Sequence variants of an antibody Fv against the DUF86 domain-containing protein from Sphingomonas oligophenolica

Target, DUF86 domain-containing protein: MSSRRVADRLTDVIDNIDAIARYIGTSTFEDYAADRLRKDATERCLERIIEAVVKIGNEQMSVVDPAFPVERARGLGNMLRHAYEEIDEGLIYNVVVDELPRLRAACAAALAS

Starting antibody Fv, heavy chain H: and light chain L:, each numbered sequentially from its first residue: VH: EVQLVESGGGLVQPGKSLKLSCEASGFYFKYADMHWVRQAPGRGLESVAYINSDGSDIKYADAVKGRFTVSRDNAKNLLFLQMNILKSEDTAMYYCARGTSQLGYWGQGTMVTVSS VL: DIQMTQSPSSLPASLGDRVTINCQASQDIYHALNWYQQKPGKAPKLLIYYVKALEDGVPSRFSGSGSGRDSSFTISSLESEDIGSYYCQQSKTIPGTFGPGTKLEIK

The predicted pose of the binder on its target:
């Protein structure tokens, strides 16, 4: 994959993280859990993030974010695509609040170099 | 509000055991990765143990391998550190912390003193 | 194991000074480097993650830079509330390794 394509996918990751941040705003988990539109939009963006990370590939992701939990991300992506009665909104909210900020910072750093 | 409250510290003789607890509130503990980090008096921070959200991935600092066991009870929002065969070198403030790669939330710590 | 060093170990400074603390890793850690502040008698607080991303609520006078094996942390204008110890932590591995710390004091 060319460096231009990697940069495009890193940009896609950042754009979808930023979209989720706009959707969540200052919502508590209780607010998030009660809002189907917000949940659906967040889940769709998260699926796009995971797809972009998978397409970047493990080798390049290990340079972008060496501690990135690739297998956990693959599992979550599979759940979002195939098993959506089993989607735990608490899991999604935790990923959004705790994990995506580091991924965004990693992608931004990789693009700046 | 995220809160982490450690307990179980105290004065203990070398070779004895002690179990630390950390009670979590204000977040979904069962989805969070957790750490124990210690700090000897007047010294720097040292990672002790890591446990991922479901307990399937556990790592220890070399200095405590075979002596310390980290565990968690997600139903009760509790993190534990079982410390066996304590040494004077284990004297430290013990913090529980939430995060995977960066530790954004810390407890106040509980002091463990290992002395004859 | 990834070993971390910091310089200086102790840093006397005056209010309003620009303060820089350096951190080195024993191997390439790319951008996987965090900074923590510990005020006397308190738990550590995350300030900066992934070299230069500010944790929420952290003032903009704090900044970080670096890559590879070398990173730095800067306070652009020292305030009295900034007194304490500062630790770098590599986050290439889990758990990460902390540097030995830098004690920042008012002279």
């Amino acid at each position: 994959m060319s460096s231009r394509r990697v940069a495009d996918r890193l940009t896609d990751v950042i754009d979808n993280i930023d979209a989720i941040a706009r959707y969540i705003g200052t919502s508590t988990f209780e607010d998030y859990a009660a809002d189907r539109l917000r949940k659906d939009a967040t889940e769709r963006c998260l699926e796009r993030i995971i797809e972009a990370v998978v397409k970047i590939g493990n080798e390049q992701m290990s340079v972008v974010d060496p501690a990135f939990p690739v297998e956990r991300a693959r599992g979550l992506g599979n759940m979002l695509r195939h098993a959506y009665e089993e989607i735990d909104e608490g899991l999604i909210y935790n990923v959004v609040v705790d994990e995506l900020p580091r991924l965004r910072a990693a992608c931004a750093a990789a693009l700046a170099s | 509000e995220v809160q982490l409250v450690e307990s179980g510290g105290g004065l203990v003789q070398p070779g004895k055991s002690l179990k630390l607890s950390c009670e979590a509130s204000g977040f979904y503990f069962k989805y969070a990765d957790m750490h124990w980090v210690r700090q000897a008096p007047g010294r720097g921070l040292e990672s002790v143990a890591y446990i991922n959200s479901d307990g399937s991935d556990i790592k220890y600092a070399d200095a405590v391998k075979g002596r310390f066991t980290v565990s968690r009870d997600n139903a009760k929002n509790l993190l534990f550190l079982q410390m066996n065969i304590l040494k004077s070198e284990d004297t430290a403030m013990y913090y529980c912390a939430r995060g995977t790669s960066q530790l954004g939330y810390w407890g106040q710590g509980t002091m463990v003193t290992v002395s004859s | 194991d990834i070993q971390m060093t910091q310089s200086p170990s102790s840093l006397p400074a005056s209010l309003g000074d620009r303060v820089t603390i350096n951190c080195q890793a024993s191997q390439d850690i790319y951008h996987a480097l965090n900074w923590y502040q510990q005020k006397p008698g308190k738990a550590p607080k995350l300030l900066i993650y992934y070299v230069k991303a500010l944790e929420d609520g952290v003032p903009s006078r704090f900044s970080g830079s670096g890559s590879g094996r070398d990173s730095s942390f800067t306070i652009s204008s020292l305030e009295s509330e900034d007194i304490g110890s500062y630790y770098c932590q590599q986050s290439k591995t889990i758990p990460g390794t902390f540097g030995p710390g830098t004690k920042l004091e008012i002279k």

The structures, contacts and effects described here were all computed, with each effect inferred from how a structure prediction model scored the interface; none was measured.

The first variant combined three heavy-chain replacements, H:Y28F and H:Y31W in CDR-H1 and H:Y50E in CDR-H2. The modelled interaction became much weaker, so the starting design stayed the baseline. In that design H:Y28 packed on the target's F29. H:Y31 packed on D88, G90, L91 and N94 of the target, with a side-chain hydrogen bond to D88 and a backbone hydrogen bond to N94. H:Y50 only came near the target's R72. The model found no reliable placement for the variant, so its new contacts cannot be read. An acid near R72 should suit it by charge, so the contacts do not explain the result, and the three replacements cannot be separated.

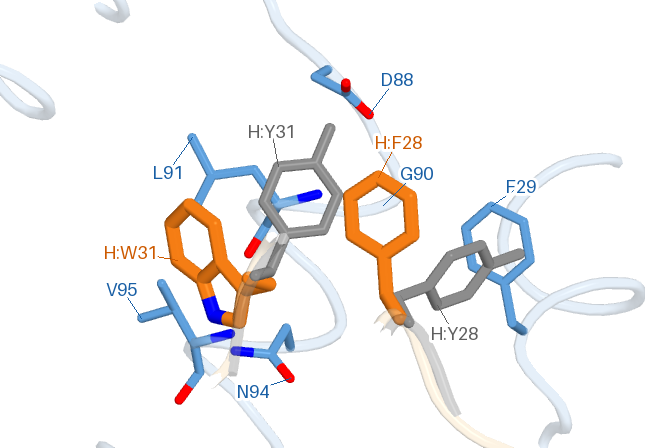
Close-up of H:Y31W and H:Y28F laid onto the earlier design's pose, with the old side chains in gray, the new ones in orange and target residues F29, D88, G90, L91, N94 and V95 in blue. Dashes in these pictures mark polar contacts in a single prediction; a bond that most other predictions lack is treated as absent in the text.

The next variant carried one light-chain replacement, L:Y49H, at a framework position beside CDR-L2. It was predicted to be harmless, with the interaction about as strong as before, and the baseline was kept. L:Y49 had packed on the target's P101, R102 and A105. The histidine packed only on P101 but gained a side-chain hydrogen bond to that residue's backbone. The new polar contact probably made up for the smaller packing surface.

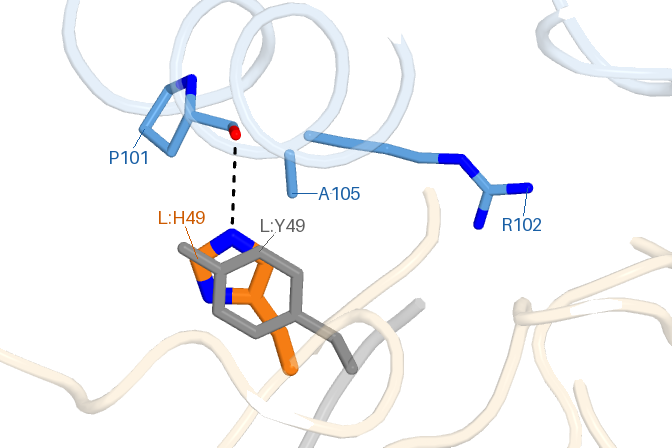
Close-up of L:Y49H with target residues P101, R102 and A105.

Two heavy-chain replacements followed, H:Y28P in CDR-H1 and H:Q102E in CDR-H3. Together they made the modelled interaction stronger, and this variant became the new baseline. H:P28 packed on the target's G90 and Y93 as well as F29, the only one of the three that H:Y28 had touched. H:Q102 had packed on the target's R102; H:E102 still did, and added a salt bridge to it. A salt bridge between H:D33 and the target's R72 was lost. Opposite charges at H:E102 and the target's R102 are a likely part of the gain, but the share owed to each replacement is unknown.

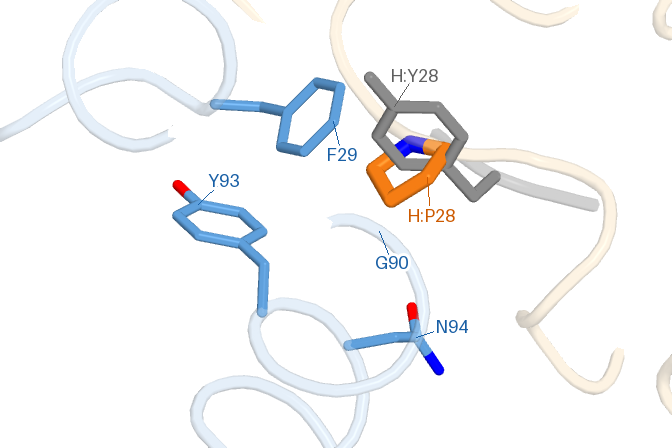
Close-up of H:Y28P with target residues F29, G90, Y93 and N94.

H:R98F, in CDR-H3, was then paired with L:Y49G at the framework position seen earlier. The pair was predicted to be very harmful, and the baseline did not change. H:R98 had formed a salt bridge with the target's D98, while L:Y49 had packed on P101, R102 and A105. Phenylalanine has no charge to offer D98, and glycine has no side chain to pack, so either loss could have contributed. The predicted pose was too uncertain to show which mattered more.

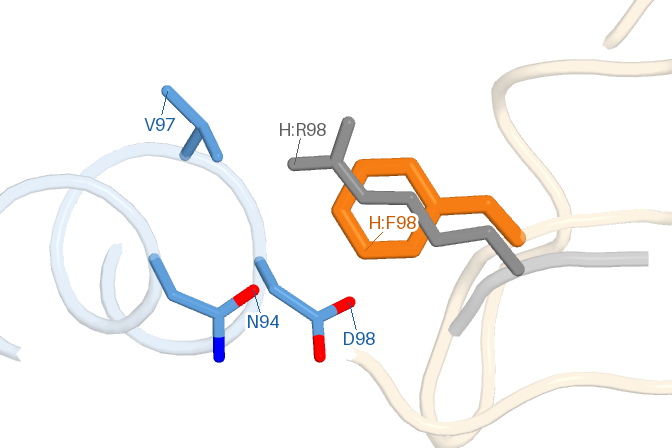
Close-up of H:R98F with target residues N94, V97 and D98.

The next pair was H:A32H in CDR-H1 and L:H31V in CDR-L1. The modelled interaction was far weaker, and the baseline stayed in place. H:A32 had sat close to the target's N94 and D98 with hardly any contact, and L:H31 had packed on A109. Histidine is much larger than alanine and may have crowded its surroundings, but these modest contacts do not account for so large a drop, and the two replacements were not tested apart.

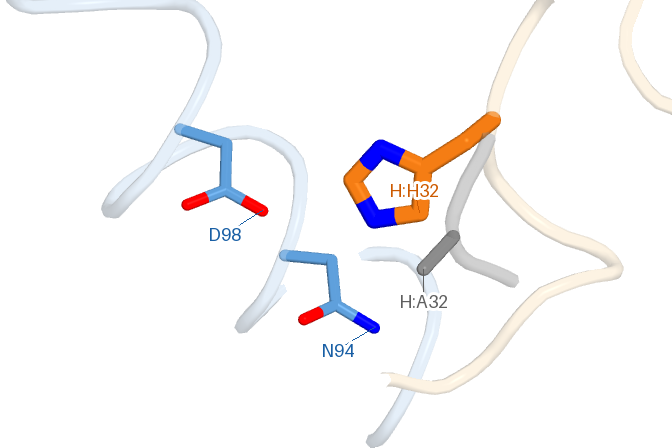
Close-up of H:A32H with target residues N94 and D98.

Three replacements came next: H:P28H and H:A32T, both in CDR-H1, and L:Y50R in CDR-L2. This variant too was predicted to be strongly harmful and was not carried forward. In the baseline, H:P28 packed on the target's F29, G90 and Y93, and H:A32 made almost no contact. L:Y50 packed on R102, A105 and A106, with a side-chain hydrogen bond to the backbone of V64. An arginine at L:50 would bring positive charge towards the target's R102, a plausible source of repulsion, though the blame cannot be assigned from a trio.

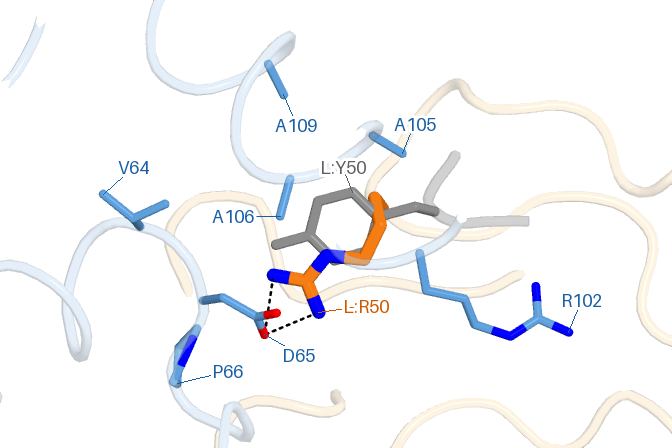
Close-up of L:Y50R with target residues V64, D65, P66, R102, A105, A106 and A109.

H:Y31W was then made alone on the baseline. It weakened the modelled interaction, clearly though not drastically, so H:Y31 was retained. The tryptophan kept everything the tyrosine had: packing on the target's D88, G90, L91 and N94, the side-chain hydrogen bond to D88 and the backbone hydrogen bond to N94. The losses lay elsewhere. H:E102 no longer packed on or formed a salt bridge with the target's R102, and L:Y49 no longer packed on A105. The bulkier ring may have disturbed how the rest of the antibody settled.

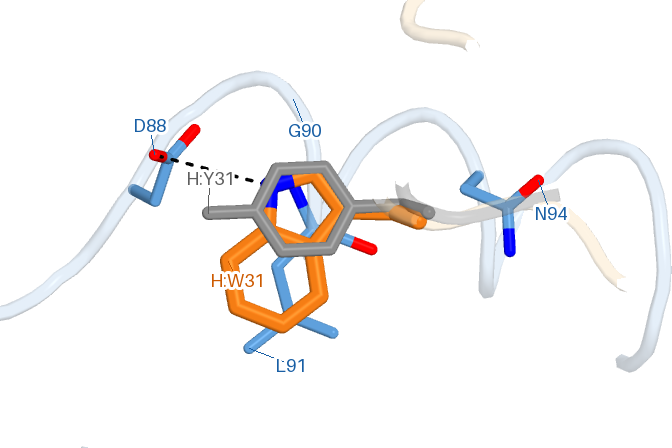
Close-up of H:Y31W with target residues D88, G90, L91 and N94.

The following variant joined H:P28Y and H:Y31M in CDR-H1 with H:E102P in CDR-H3. The interaction was modelled as much weaker, and the baseline held. H:P28Y restored the starting residue, giving up the side chain that had packed on the target's F29, G90 and Y93. H:Y31 had combined packing with hydrogen bonds to D88 and N94, and H:E102 had paired with R102. Proline cannot supply the negative charge that faced R102, which may be one reason for the drop, but no replacement was isolated and no dependable new contacts were predicted.

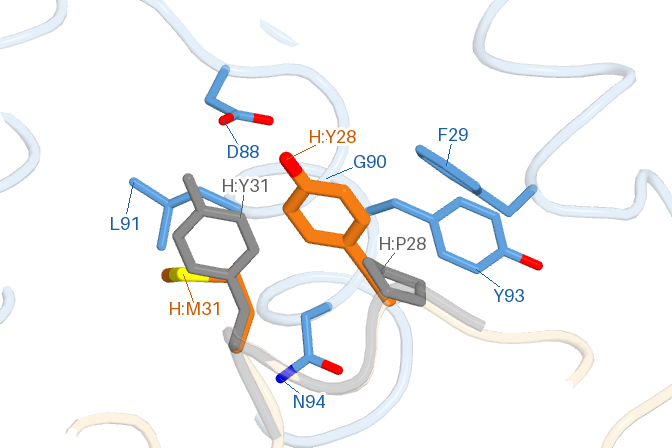
Close-up of H:Y31M and H:P28Y laid onto the earlier design's pose, with target residues F29, D88, G90, L91, Y93 and N94.

H:Y31T in CDR-H1 was combined with L:S91V in CDR-L3. This was predicted to be severely harmful, and the baseline remained. H:Y31 had packed broadly on the target's D88, G90, L91 and N94, and L:S91 had made both side-chain and backbone hydrogen bonds to R102. Threonine is much smaller than tyrosine and has no aromatic ring, so lost packing is a reasonable guess. Valine's side chain cannot hydrogen-bond either, and the pair leaves the two effects mixed.

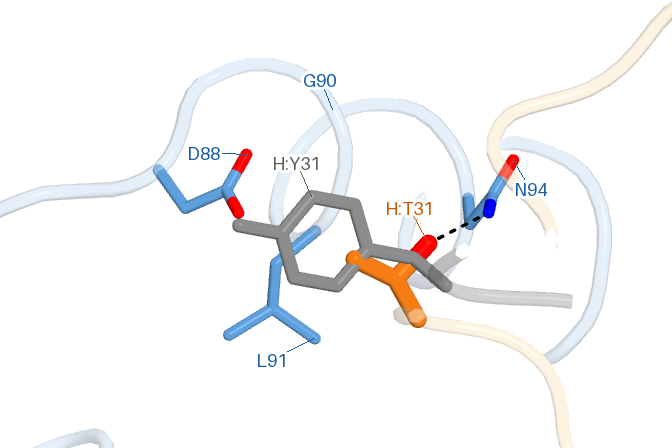
Close-up of H:Y31T with target residues D88, G90, L91 and N94.

Another trio consisted of H:Y31L in CDR-H1, H:R98N in CDR-H3 and L:Y50F in CDR-L2. The modelled interaction fell sharply, and none of the three was kept. H:Y31 had reached D88 of the target with a side-chain hydrogen bond, H:R98 had held a salt bridge with D98, and L:Y50 had bonded to the backbone of V64 while packing on R102, A105 and A106. Each replacement removed a polar or charged group that had been in use, which may explain the result as a whole without saying which loss counted most.

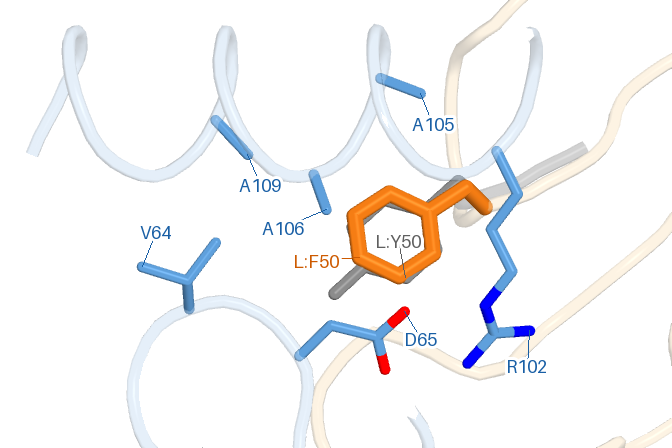
Close-up of L:Y50F laid onto the earlier design's pose, with target residues V64, D65, R102, A105, A106 and A109.

The same heavy-chain position changed again in H:Y31Q, together with H:S101P in CDR-H3 and L:Y50L in CDR-L2. The combination was predicted to be very harmful, and the baseline was unaltered. H:S101 had packed on the target's R102, a residue L:Y50 also covered along with A105 and A106. Glutamine and leucine both lack an aromatic ring, so poorer packing by H:31 and L:50 is a possible cause. The model gave no trustworthy pose against which to check it.

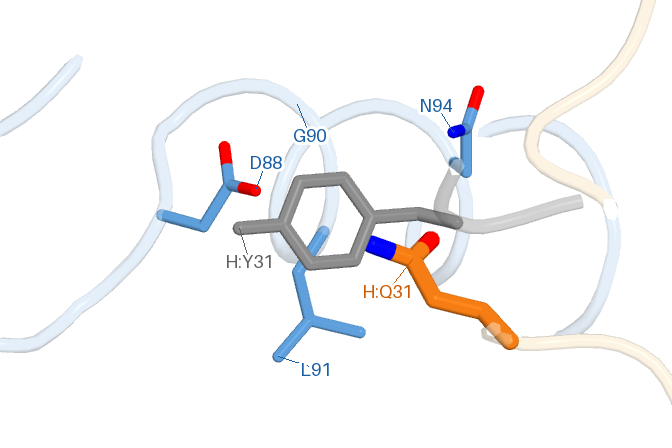
Close-up of H:Y31Q with target residues D88, G90, L91 and N94.

H:P28E and H:Y31W, both in CDR-H1, were then joined by L:Y49H in the framework. The modelled interaction was far weaker, leaving the baseline as it was. Two of these had been seen alone: H:Y31W was harmful to a lesser degree, and L:Y49H was harmless, though on the starting design. H:P28E would place a charge where H:P28 had packed on the target's F29, G90 and Y93, a poor match for the two aromatic rings. That may account for the extra harm, unless the combination itself was to blame.

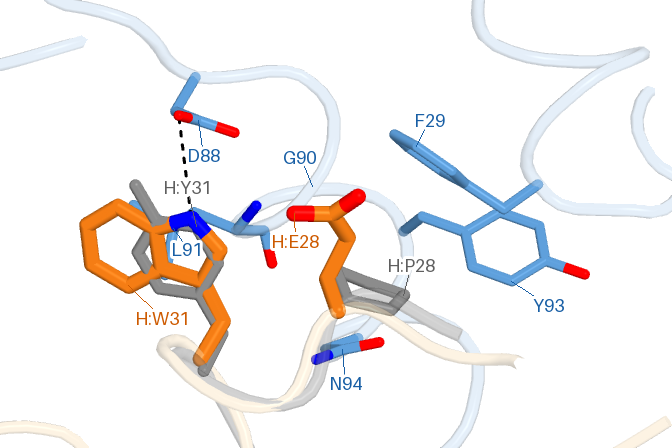
Close-up of H:Y31W and H:P28E with target residues F29, D88, G90, L91, Y93 and N94.

The next three replacements were H:P28I in CDR-H1, H:R98L in CDR-H3 and L:A32V in CDR-L1. They too were predicted to be highly harmful together, and the baseline stood. L:A32 had only come near the target's R102, so it had little contact to lose. H:R98 had more at stake, since leucine cannot form its salt bridge with D98. That is the plainest candidate, but isoleucine at H:28 changed the packing against F29, G90 and Y93 at the same time.

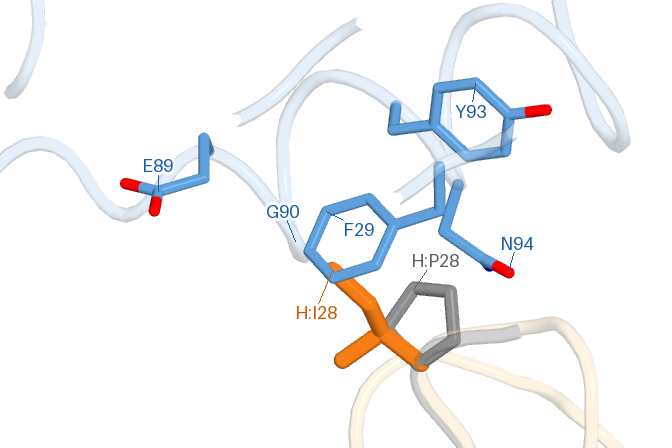
Close-up of H:P28I laid onto the earlier design's pose, with target residues F29, E89, G90, Y93 and N94.

A single replacement in CDR-H3, H:S101R, was tried next. It made the modelled interaction stronger and became the new baseline. H:S101 had packed only on the target's R102; H:R101 packed on A67 as well. On the light chain, L:Y30 gained a side-chain hydrogen bond to D65. The new arginine also lay close to R102, a like charge that should count against it, so the gain probably came from the longer side chain's wider reach.

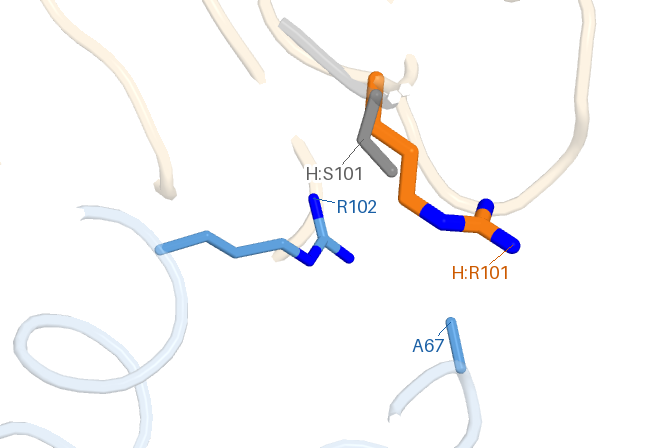
Close-up of H:S101R with target residues A67 and R102.

That position changed again in H:R101W, alongside L:H31W in CDR-L1 and L:S91Y in CDR-L3. The interaction was modelled as much weaker, and H:R101 stayed. The baseline had H:R101 on the target's A67 and R102, L:H31 on A109, and L:S91 hydrogen-bonded to R102 through both side chain and backbone. Three large aromatic side chains arriving at once may have been too bulky for the interface, although the uncertain pose cannot confirm this or single one out.

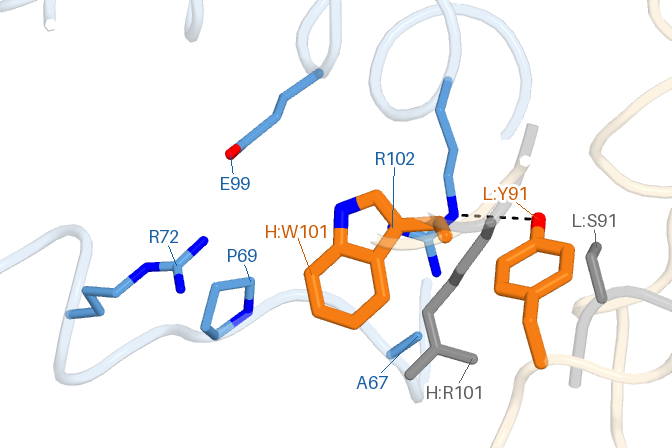
Close-up of H:R101W and L:S91Y with target residues A67, P69, R72, E99 and R102.

Last came H:G104R in CDR-H3 with L:A32Y in CDR-L1 and L:Y50F in CDR-L2. The modelled interaction became stronger again, and the variant was carried forward. H:G104 had made no steady contact; H:R104 packed on the target's P101, with a side-chain hydrogen bond to the backbone of V97. L:Y32 packed on P66 and A67 and made side-chain hydrogen bonds to D65 and the backbone of A67. L:F50 kept its packing on R102, A105 and A106 but lost the tyrosine's hydrogen bond to V64 and its contact with D65. L:Y30 exchanged its bond to D65 for bonds to the backbones of V63 and V64, while L:S91 lost both bonds to R102. The larger side chains at H:104 and L:32 probably outweighed these losses, but the three were not tested separately.

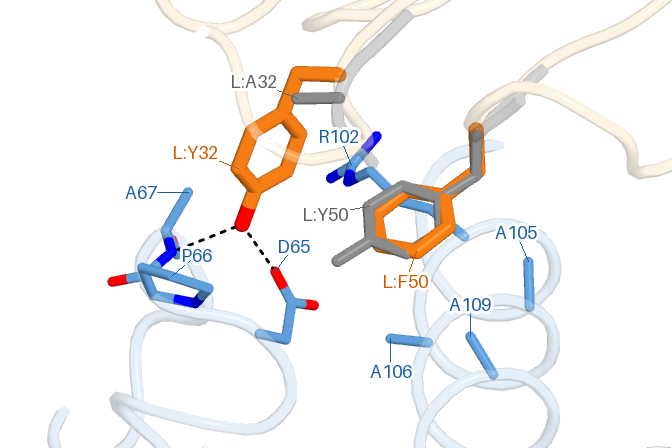
Close-up of L:Y50F and L:A32Y with target residues D65, P66, A67, R102, A105, A106 and A109.

This last variant was the best design overall, with a modelled interaction far stronger than that of the start. It carries H:Y28P/S101R/Q102E/G104R and L:A32Y/Y50F: VH: EVQLVESGGGLVQPGKSLKLSCEASGFPFKYADMHWVRQAPGRGLESVAYINSDGSDIKYADAVKGRFTVSRDNAKNLLFLQMNILKSEDTAMYYCARGTRELRYWGQGTMVTVSS VL: DIQMTQSPSSLPASLGDRVTINCQASQDIYHYLNWYQQKPGKAPKLLIYFVKALEDGVPSRFSGSGSGRDSSFTISSLESEDIGSYYCQQSKTIPGTFGPGTKLEIK

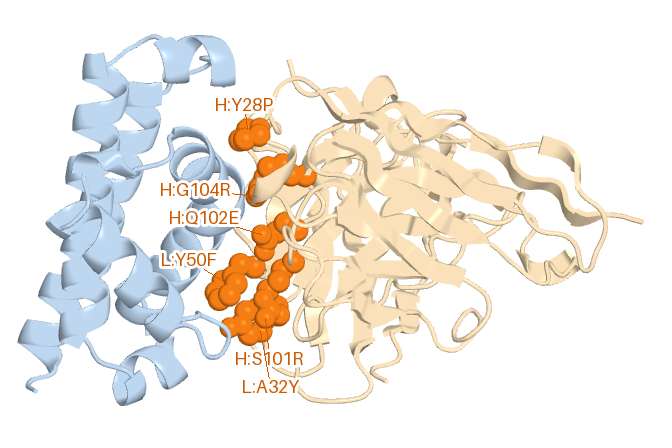
The whole final complex, with the target in pale blue, the binder in pale orange and the side chains that differ from the start as orange spheres.

For this target, the predictions favor a binder that packs along its helices and answers the charges there. On the heavy chain, H:31 is best left as tyrosine, which packs on D88, G90, L91 and N94 and hydrogen-bonds to D88. Tryptophan was harmful even alone, and threonine, methionine, leucine and glutamine appeared only in failed combinations. Proline at H:28 suits the surface formed by F29, G90 and Y93; its benefit came alongside H:Q102E, and no other residue tried there improved the prediction.

Charge matters most clearly in CDR-H3. An arginine at H:98 faces D98, and every variant that removed it did badly, though always with other replacements. An acid at H:102 suits the target's R102. Arginine at H:101 is the best-supported gain because it was tested alone, despite the like charge nearby. Arginine at H:104 is favored for its contacts with V97 and P101, with less certainty because it arrived in a trio.

On the light chain, the predictions favor tyrosine at L:32, facing D65, P66 and A67, and an aromatic residue at L:50 over R102, A105 and A106. Phenylalanine at L:50 appeared in both a failed and a successful trio, so it is best seen as compatible rather than helpful in itself. L:49 tolerated histidine in the starting design, while glycine there was part of a failed pair.

The things to avoid are adding positive charge at L:50, removing the charges at H:98 and H:102, and changing H:31. Caution also fits H:32, L:31 and L:91, where every replacement tried belonged to a failed combination. Not every early contact needs protecting, however: the salt bridge from H:D33 to R72 and the bonds from L:S91 to R102 both disappeared in variants whose modelled interaction grew stronger.